Designing a nanobody against ribosomal protein uL23

The site on large ribosomal subunit protein uL23 from Roseiflexus castenholzii mixes greasy side chains with charged ones across helices, strands and loops. A binder has to cover the nonpolar surface while offering partners to the polar groups it strips of water. All structures and binding effects described here are computed, and none has been measured.

Target sequence: MNAHQIIIRPLITEKNTNLMRFNKYSFEVDRNATKQQIKRAIEEIFSVRVTAVHTMNVRGKLRRRGRQYGYTPDWKKAIVTLAEGDRIDLFEGA

Starting nanobody: QVQLVESGGGLVQAGGSLRLSCAASGFTFSNYYSHWYRQAPGKEREWVAAINSGRGSTHYADSVKGRFTISRDNAKNTVYLQMNSLKPEDTAVYYCNVFYFDLSGEKYDYWGQGTQVTVSA

This is the structural model for those sequences.
């Protein structure tokens, strides 16, 4: 499983955006990825040093689709902490 | 349309040097990440080097550290890999890669077609 497959998308919420002040970045990651795989993927992709990785499993939500209900899939969240002086620039151009 | 084109590969003797280029079209190299990967016959694709397009920070695989240098020229939309002290073990197809997320969080992952590097004993 390569680094580009492990890191699915950044999680951009008010809470996660506040964590960037503390050099913490939140991502959806492959459900089978280990902390060590996530660390290496982030370091490879973003040219940074990772000092900590925290992961959690997030349960799918019940959603209405017209007159029917279904669950969204479970997914994995990772919060990575970068070494002092490193940061991730998450978006193309500004 | 984003397009990446690698060039500069070829045959070189051990101890020699080559400079690979990755020319990009369809975007600028601002605030995203460029990489070099390589793949030898019968082996998995291996990460070699990365550069942040905005800040210019660089990172290298241990196997090439001190011998290879990644750099960029924003005016030409080109990323380079200077390869010195080449070894037969460096023989591979070298791929350029550009990676970023857009404002909605969608991942973009572009690859070139590759350029062959062959290092003879």
């Amino acid at each position: 499983m390569n680094a580009h497959q492990i890191i699915i998308r950044p999680l951009i919420t008010e809470k996660n955006t506040n964590l960037m002040r503390f050099n913490k970045y939140s991502f959806e990651v492959d459900r089978n990825a280990t902390k060590q795989q996530i660390k290496r993927a982030i370091e490879e992709i973003f040219s940074v040093r990772v000092t900590a990785v925290h992961t959690m499993n997030v349960r799918g939500k019940l959603r209405r689709r017209g007159r029917q209900y279904g669950y969204t899939p479970d997914w994995k969240k990772a919060i990575v902490t970068l070494a002092e002086g490193d940061r991730i620039d998450l978006f193309e151009g500004a | 349309q984003v397009q990446l084109v690698e060039s500069g590969g070829g045959l070189v003797q051990a101890g020699g040097s080559l400079r690979l280029s990755c020319a990009a079209s369809g975007f600028t190299f601002s605030n995203y990440y460029s990489h070099w990967y390589r793949q030898a016959p019968g082996k998995e694709r291996e990460w070699v080097a990365a550069i942040n397009s905005g800040r210019g920070s660089t990172h290298y695989a241990d196997s090439v550290k001190g011998r290879f240098t990644i750099s960029r020229d924003n005016a030409k939309n080109t990323v380079y890999l200077q390869m010195n002290s080449l070894k037969p073990e460096d023989t591979a197809v070298y791929y350029c890669n550009v990676f970023y997320f857009d404002l909605s969080g969608e991942k973009y992952d572009y690859w070139g077609q590759g350029t062959q590097v062959t290092v003879s004993a």

Numbering runs sequentially along each chain rather than by an antibody scheme. Residues belong to the binder unless marked as the target's. Each step mutates the current lead, the best design so far, and is compared with it.

1. Assuming the N31F/N97G variant were built, would it beat the starting design at binding the target? Prediction: probably not; it falls far short. N31 in CDR1 only grazes the target's tail, from D89 to A94, and N97 in CDR3 grazes target H4. The variant has no reliable modelled pose, and these slight contacts do not explain why. A bulky ring or a flexible glycine may disturb the loops.

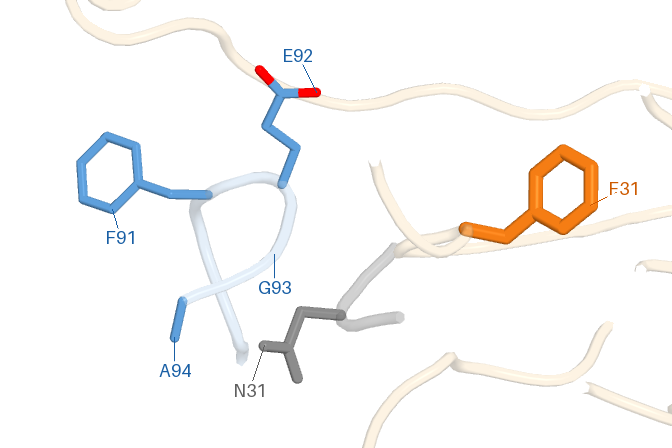
N31F, laid onto the earlier design's pose, is shown by target F91, E92, G93 and A94, with the old side chain gray, the new one orange and target residues blue. In every panel, a dashed line is a polar contact in that particular model; the discussion ignores those that don't recur across predictions.

2. Can I order I51M/F99Y without worrying about losing binding? Prediction: yes, binding should improve. Y99 in CDR3 keeps the phenylalanine's packing against target H4, I45 and F46 while adding a hydroxyl, and position 51 in CDR2 still just brushes target S47. Elsewhere, F29 gains packing on target G93, while F101 loses target R9 and L103 loses its packing on target F91. The contacts give no clear reason for the gain. Both mutations are carried forward.

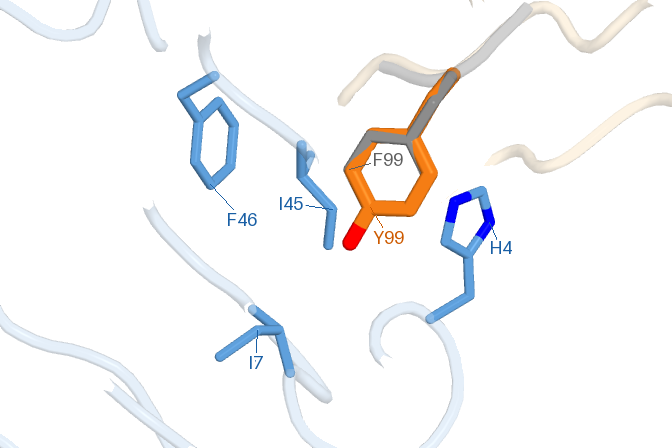
F99Y is shown with target H4, I7, I45 and F46.

3. I need a binder at least as good as the current lead. Does H59R/L103S clear that bar? Prediction: yes, and it surpasses it. In this lead, H59 in CDR2 packs only on target S47. The longer, positive arginine also reaches target E43 and V48 and forms a salt bridge with that glutamate. Position 103 in CDR3 skims target F91 either way. The charge pair is a plausible cause, though it is not tested alone. Both mutations join the lead.

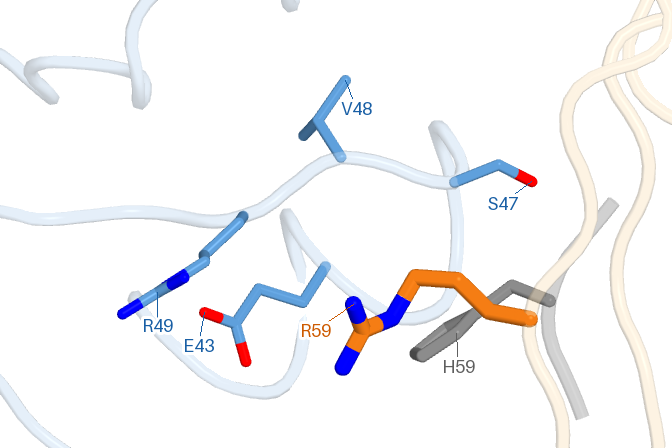
H59R is shown with target E43, S47, V48 and R49.

4. How does Y33H/Y99F alter the way the binder recognises the target? Prediction: recognition worsens sharply. Y33 in CDR1 packs on target F46 and hydrogen-bonds to the backbone of target D89; the shorter histidine keeps only the packing. F99 holds target H4 and I45 but loses F46, and N52 loses its bond to target D89. New contacts elsewhere apparently cannot compensate, and either mutation could contribute.

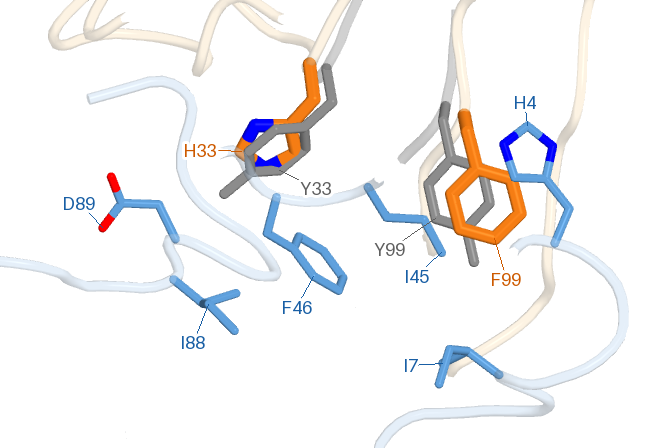
Y99F and Y33H are shown with target H4, I45, F46 and D89.

5. Does Y33W/R59Y gain or lose affinity for the target? Prediction: it loses affinity. W33 packs more widely, on target I45, F46 and I88, but bonds to the backbone of target F46 instead of D89. Y59 replaces the salt bridge to target E43 with a hydrogen bond. N52 also loses target D89, and framework Y37 loses target E44. The larger ring seems not to make up for these polar losses.

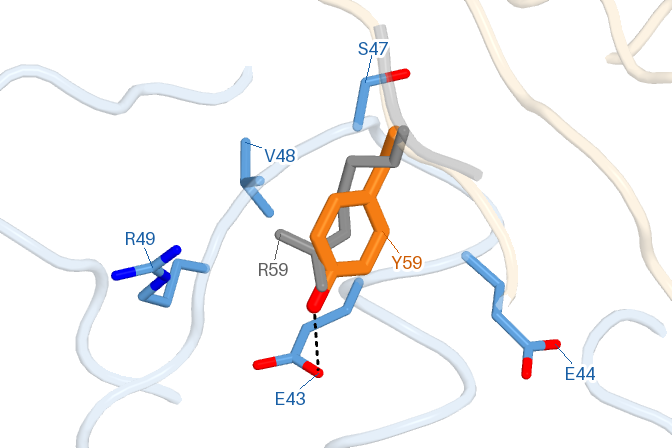
R59Y is shown with target E43, E44, S47, V48 and R49.

6. If Y33N/A50K were built, would it outdo the current lead? Prediction: probably not; it is far weaker. No dependable pose emerges. Asparagine removes the ring that lies on target F46, while lysine replaces a small CDR2 alanine beside target E44 and S47. Lost packing and crowding are both possible causes, despite the acid near the lysine.

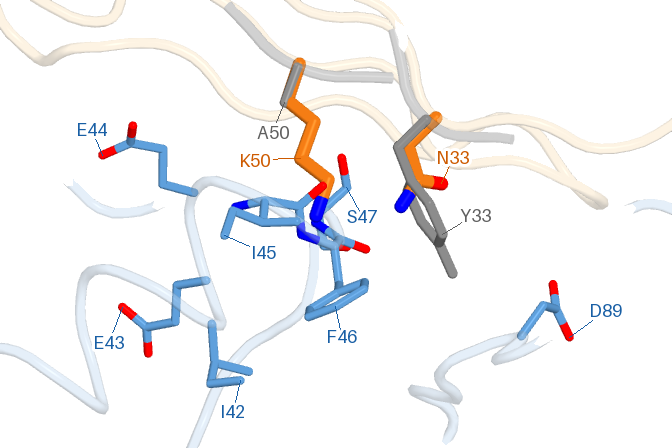
Y33N and A50K, laid onto the earlier design's pose, are shown with target E44, F46, S47 and D89.

7. Can I order S57N without risking binding? Prediction: yes, binding should hold steady. S57 in CDR2 hydrogen-bonds to the backbone of target S47, which asparagine merely brushes. A like-charge approach between R55 and target R87 also disappears. The two effects may cancel, or both may be minor. The lead keeps S57.

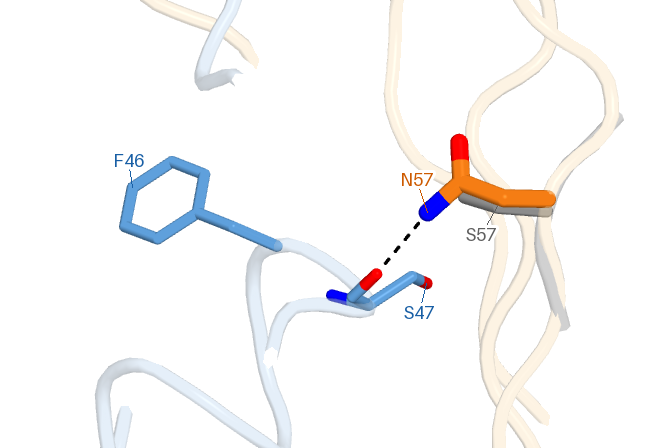
S57N is shown with target F46 and S47.

8. Is A50S at least as good as the current lead? Prediction: yes, it is better. Alanine makes only glancing contact with target E44 and S47. Serine hydrogen-bonds to the backbone of target E44, and its own backbone bonds to target S47. A hydroxyl adds little bulk, so it probably satisfies a polar group without crowding the helix. This single mutation is carried forward.

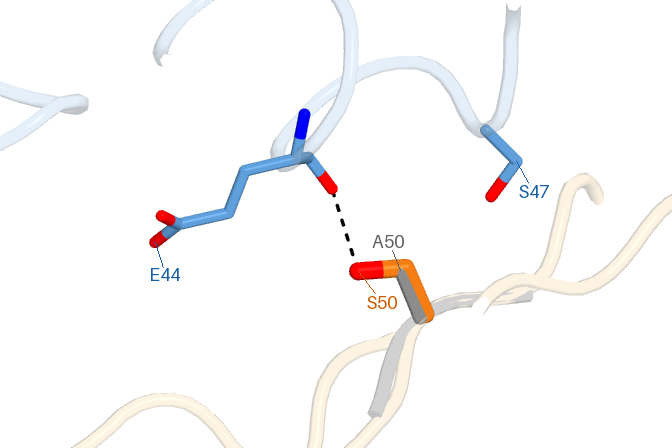
A50S is shown with target E44 and S47.

9. What does S57N/Y100V do to recognition of the target? Prediction: recognition becomes much worse. N57 gives up the bond to the backbone of target S47, and Y37 stops packing on target H4. Position 100 in CDR3 has no lasting target contact as either residue, so direct contacts explain little. Since S57N was harmless in the earlier lead, suspicion falls on Y100V, which may reshape the loop.

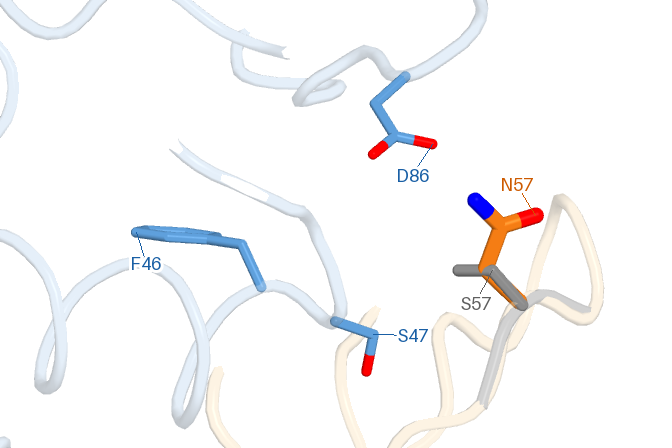
S57N, from the S57N/Y100V variant, is shown with target F46, S47 and D86.

10. Does S57N alone gain or lose affinity now that the lead carries S50? Prediction: neither; affinity is about the same. Asparagine again drops the bond to target S47 and lies loosely by that residue and target D86. The bond therefore looks dispensable, and the drop in step 9 points to Y100V, at least in that pairing. The lead is unchanged.

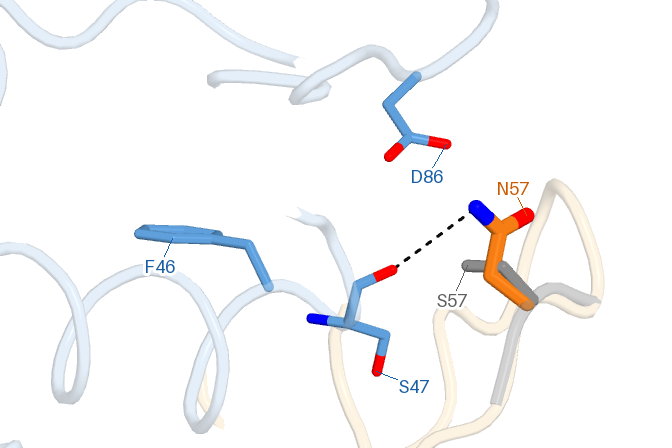
S57N is shown with target F46, S47 and D86.

11. Would M51I/S57N, if built, bind better than the current lead? Prediction: probably not; they would be even. Restoring isoleucine at 51 alongside N57 removes the bonds that positions 50, 51 and 57 make to target S47, with no evident cost. Methionine thus seems unnecessary here, which indirectly suggests that F99Y mattered more in step 2. The lead stays as it is.

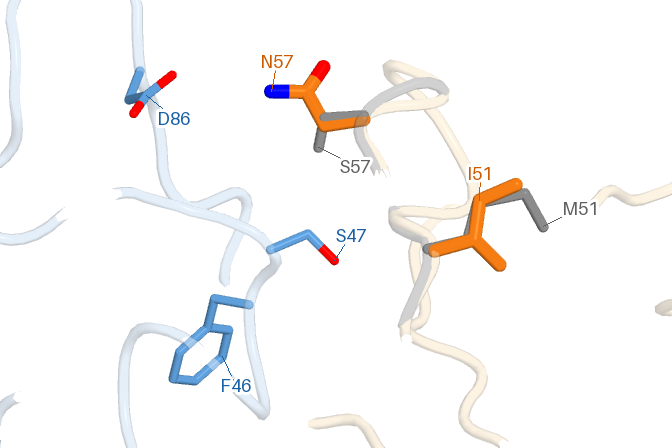
S57N and M51I are shown with target F46, S47 and D86.

12. Can I order S57T/D109Y and expect to keep binding? Prediction: no, binding likely drops steeply. T57 still bonds to target S47, through its own backbone. D109 in CDR3 both packs on and hydrogen-bonds to target H4, whereas tyrosine only packs. Y37 loses both its contacts with that histidine, and R59 comes close to the like-charged target R49. Disruption around target H4 is the likelier cause, though the mutations are not separated.

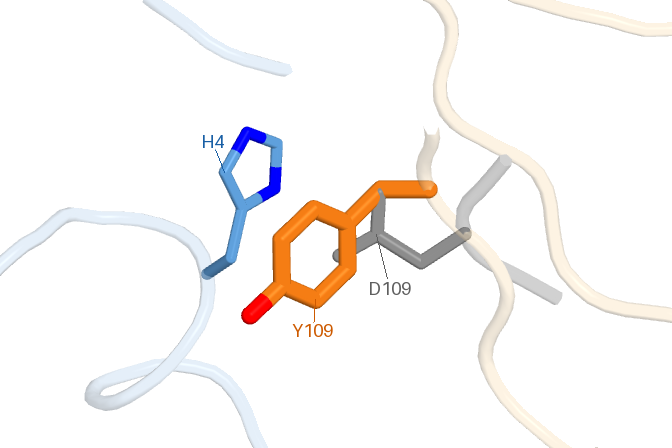
D109Y is shown with target H4.

13. I need to match the current lead or beat it. Does Y33V qualify? Prediction: no, it falls well short. Valine still packs on target F46 but has neither the reach nor the hydroxyl to bond to the backbone of target D89. N52 loses target D89 too, and the backbone bonds from S50 and M51 to target S47 go. This lone mutation suggests that greasy contact is not enough at 33, in keeping with the histidine, tryptophan and asparagine variants.

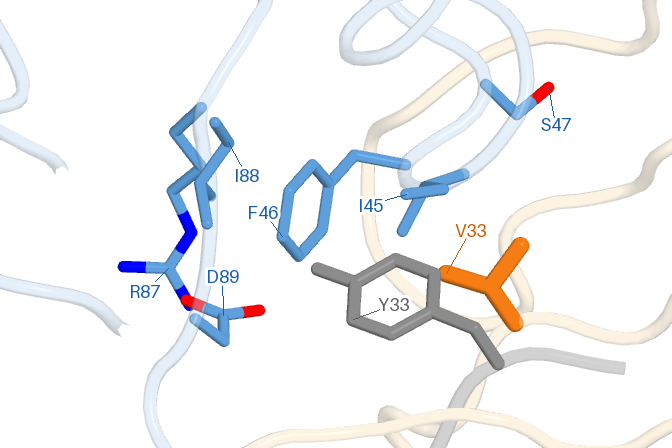
Y33V is shown with target I45, F46, S47 and D89.

14. How does S30G affect recognition of the target? Prediction: recognition is essentially unchanged. S30 in CDR1 lightly touches target G93, and glycine lightly touches target E92 and G93. Neighbouring F29 stops packing on target E92 without apparent penalty, so this edge of the interface probably contributes little. The lead keeps S30.

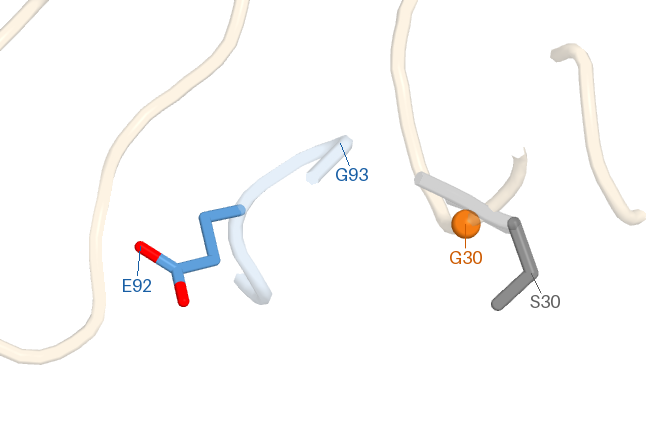
S30G is shown with target E92 and G93.

15. Does S50L/F101N raise or lower affinity? Prediction: it lowers affinity greatly. The variant cannot be placed on the target with confidence. Leucine puts bulk where serine bonds to the backbone of target E44, and polar asparagine replaces the CDR3 ring that covers target P10, F46 and L90. Either mismatch could be responsible.

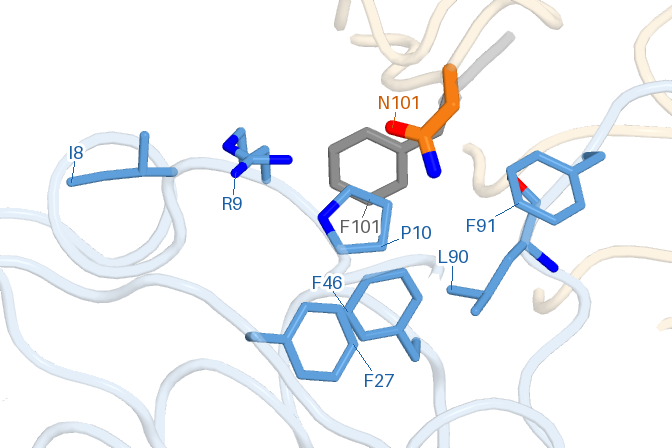
F101N, laid onto the earlier design's pose, is shown with target P10, F27, F46 and L90.

16. Assuming S57E/G105K were made, would it beat the current lead? Prediction: probably not; it would fall short. K105 in CDR3 packs on target P10 and I12, which glycine only skirts. E57 loses the bond to target S47 and forms no salt bridge with nearby target R87. S50 and M51 also lose their bonds to target S47, but step 11 tolerates that. The cost may instead come from poorly paired charges or from losing glycine's flexibility.

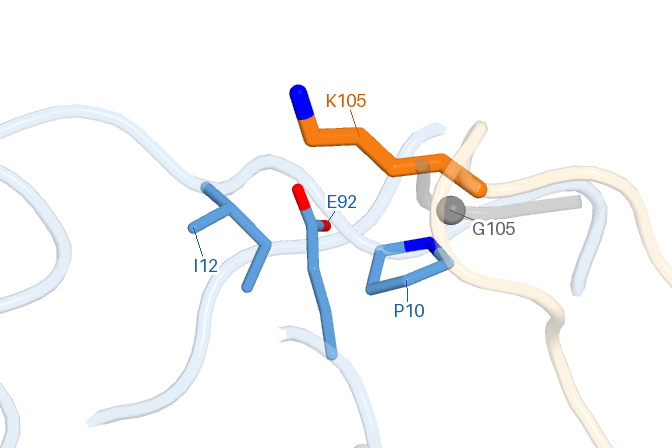
G105K is shown with target P10, I12 and E92.

17. Is N31Y/D109S safe to order if I want to preserve binding? Prediction: no, binding likely drops. Y31 keeps the packing on target D89 and adds target E92. S109 still hydrogen-bonds to target H4 but loses aspartate's packing and charge. Step 12 also replaces D109 and step 1 also puts a ring at 31, so both mutations remain suspects.

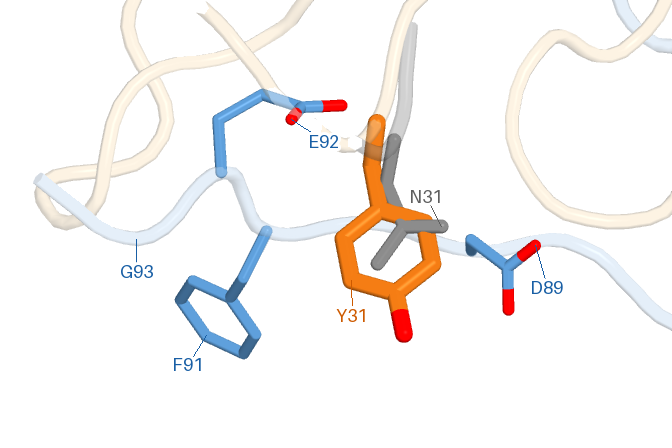
N31Y is shown with target D89, F91, E92 and G93.

18. Does F29L/Y99A meet the standard set by the current lead? Prediction: no, it misses by a wide margin. L29 in CDR1 no longer reaches target E92, and A99 gives up all of tyrosine's packing on target H4, I45 and F46. Y37 also stops packing on target H4, and N52 loses target D89. Step 14 loses the F29 contact harmlessly, so the gap at 99 is the more probable cause.

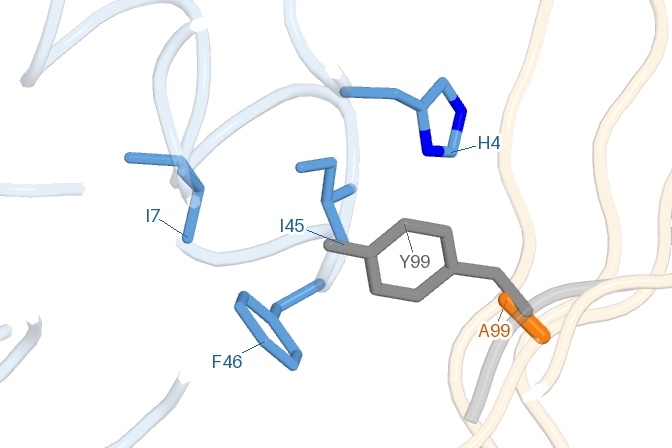
Y99A is shown with target H4, I7, I45 and F46.

19. How does T28N/F101M change recognition of the target? Prediction: recognition worsens. T28 in CDR1 has no stable contact, and asparagine only grazes target F91. M101 keeps the packing on target P10, F46 and L90, adding target F27 and a backbone-to-backbone bond with target F91. However, N52 loses target D89, Y37 stops packing on target H4 and F29 leaves target E92. A flexible chain may seat the binder less well than a rigid ring, though T28N could contribute.

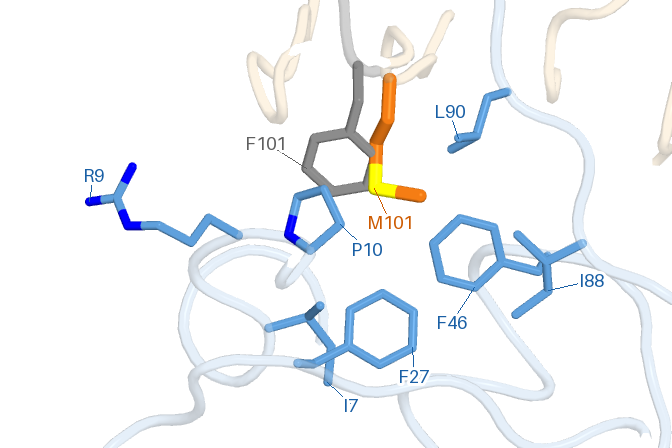
F101M is shown with target P10, F27, F46 and L90.

The best design overall is the lead from step 8, carrying A50S, I51M, H59R, F99Y and L103S. It is predicted to bind far better than the starting nanobody, and its interface is modelled with confidence.

Final sequence: QVQLVESGGGLVQAGGSLRLSCAASGFTFSNYYSHWYRQAPGKEREWVASMNSGRGSTRYADSVKGRFTISRDNAKNTVYLQMNSLKPEDTAVYYCNVYYFDSSGEKYDYWGQGTQVTVSA

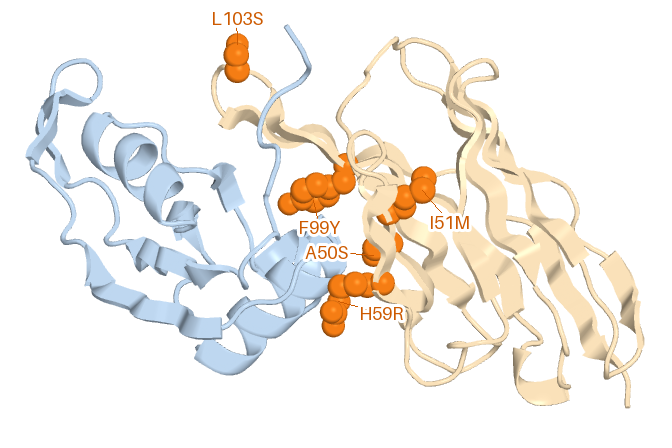
The final complex is shown with the target pale blue, the binder pale orange and the side chains that differ from the start as orange spheres.

The predictions favor an aromatic core around target F46. Y99 covers target H4, I45 and F46, F101 covers target P10, F46 and L90, and Y33 combines packing on target F46 with a hydrogen bond to the backbone of target D89. Around that core, they favor well-fitted polar groups: a small hydroxyl at 50 for the backbone of target E44, arginine at 59 for target E43, N52 for target D89, and D109 with Y37 for target H4. The clearest single-mutation evidence is for S50 and Y33; most other preferences are inferred from paired changes and contacts.

Glycine at 30, asparagine at 57 and, alongside that asparagine, isoleucine at 51 appear to be tolerated. The predictions argue against replacing the rings at 33, 99 and 101, placing bulk at 50, or disturbing the contacts to target H4 and D89. They also favor keeping Y100, even though it has no steady contact with the target in the final design.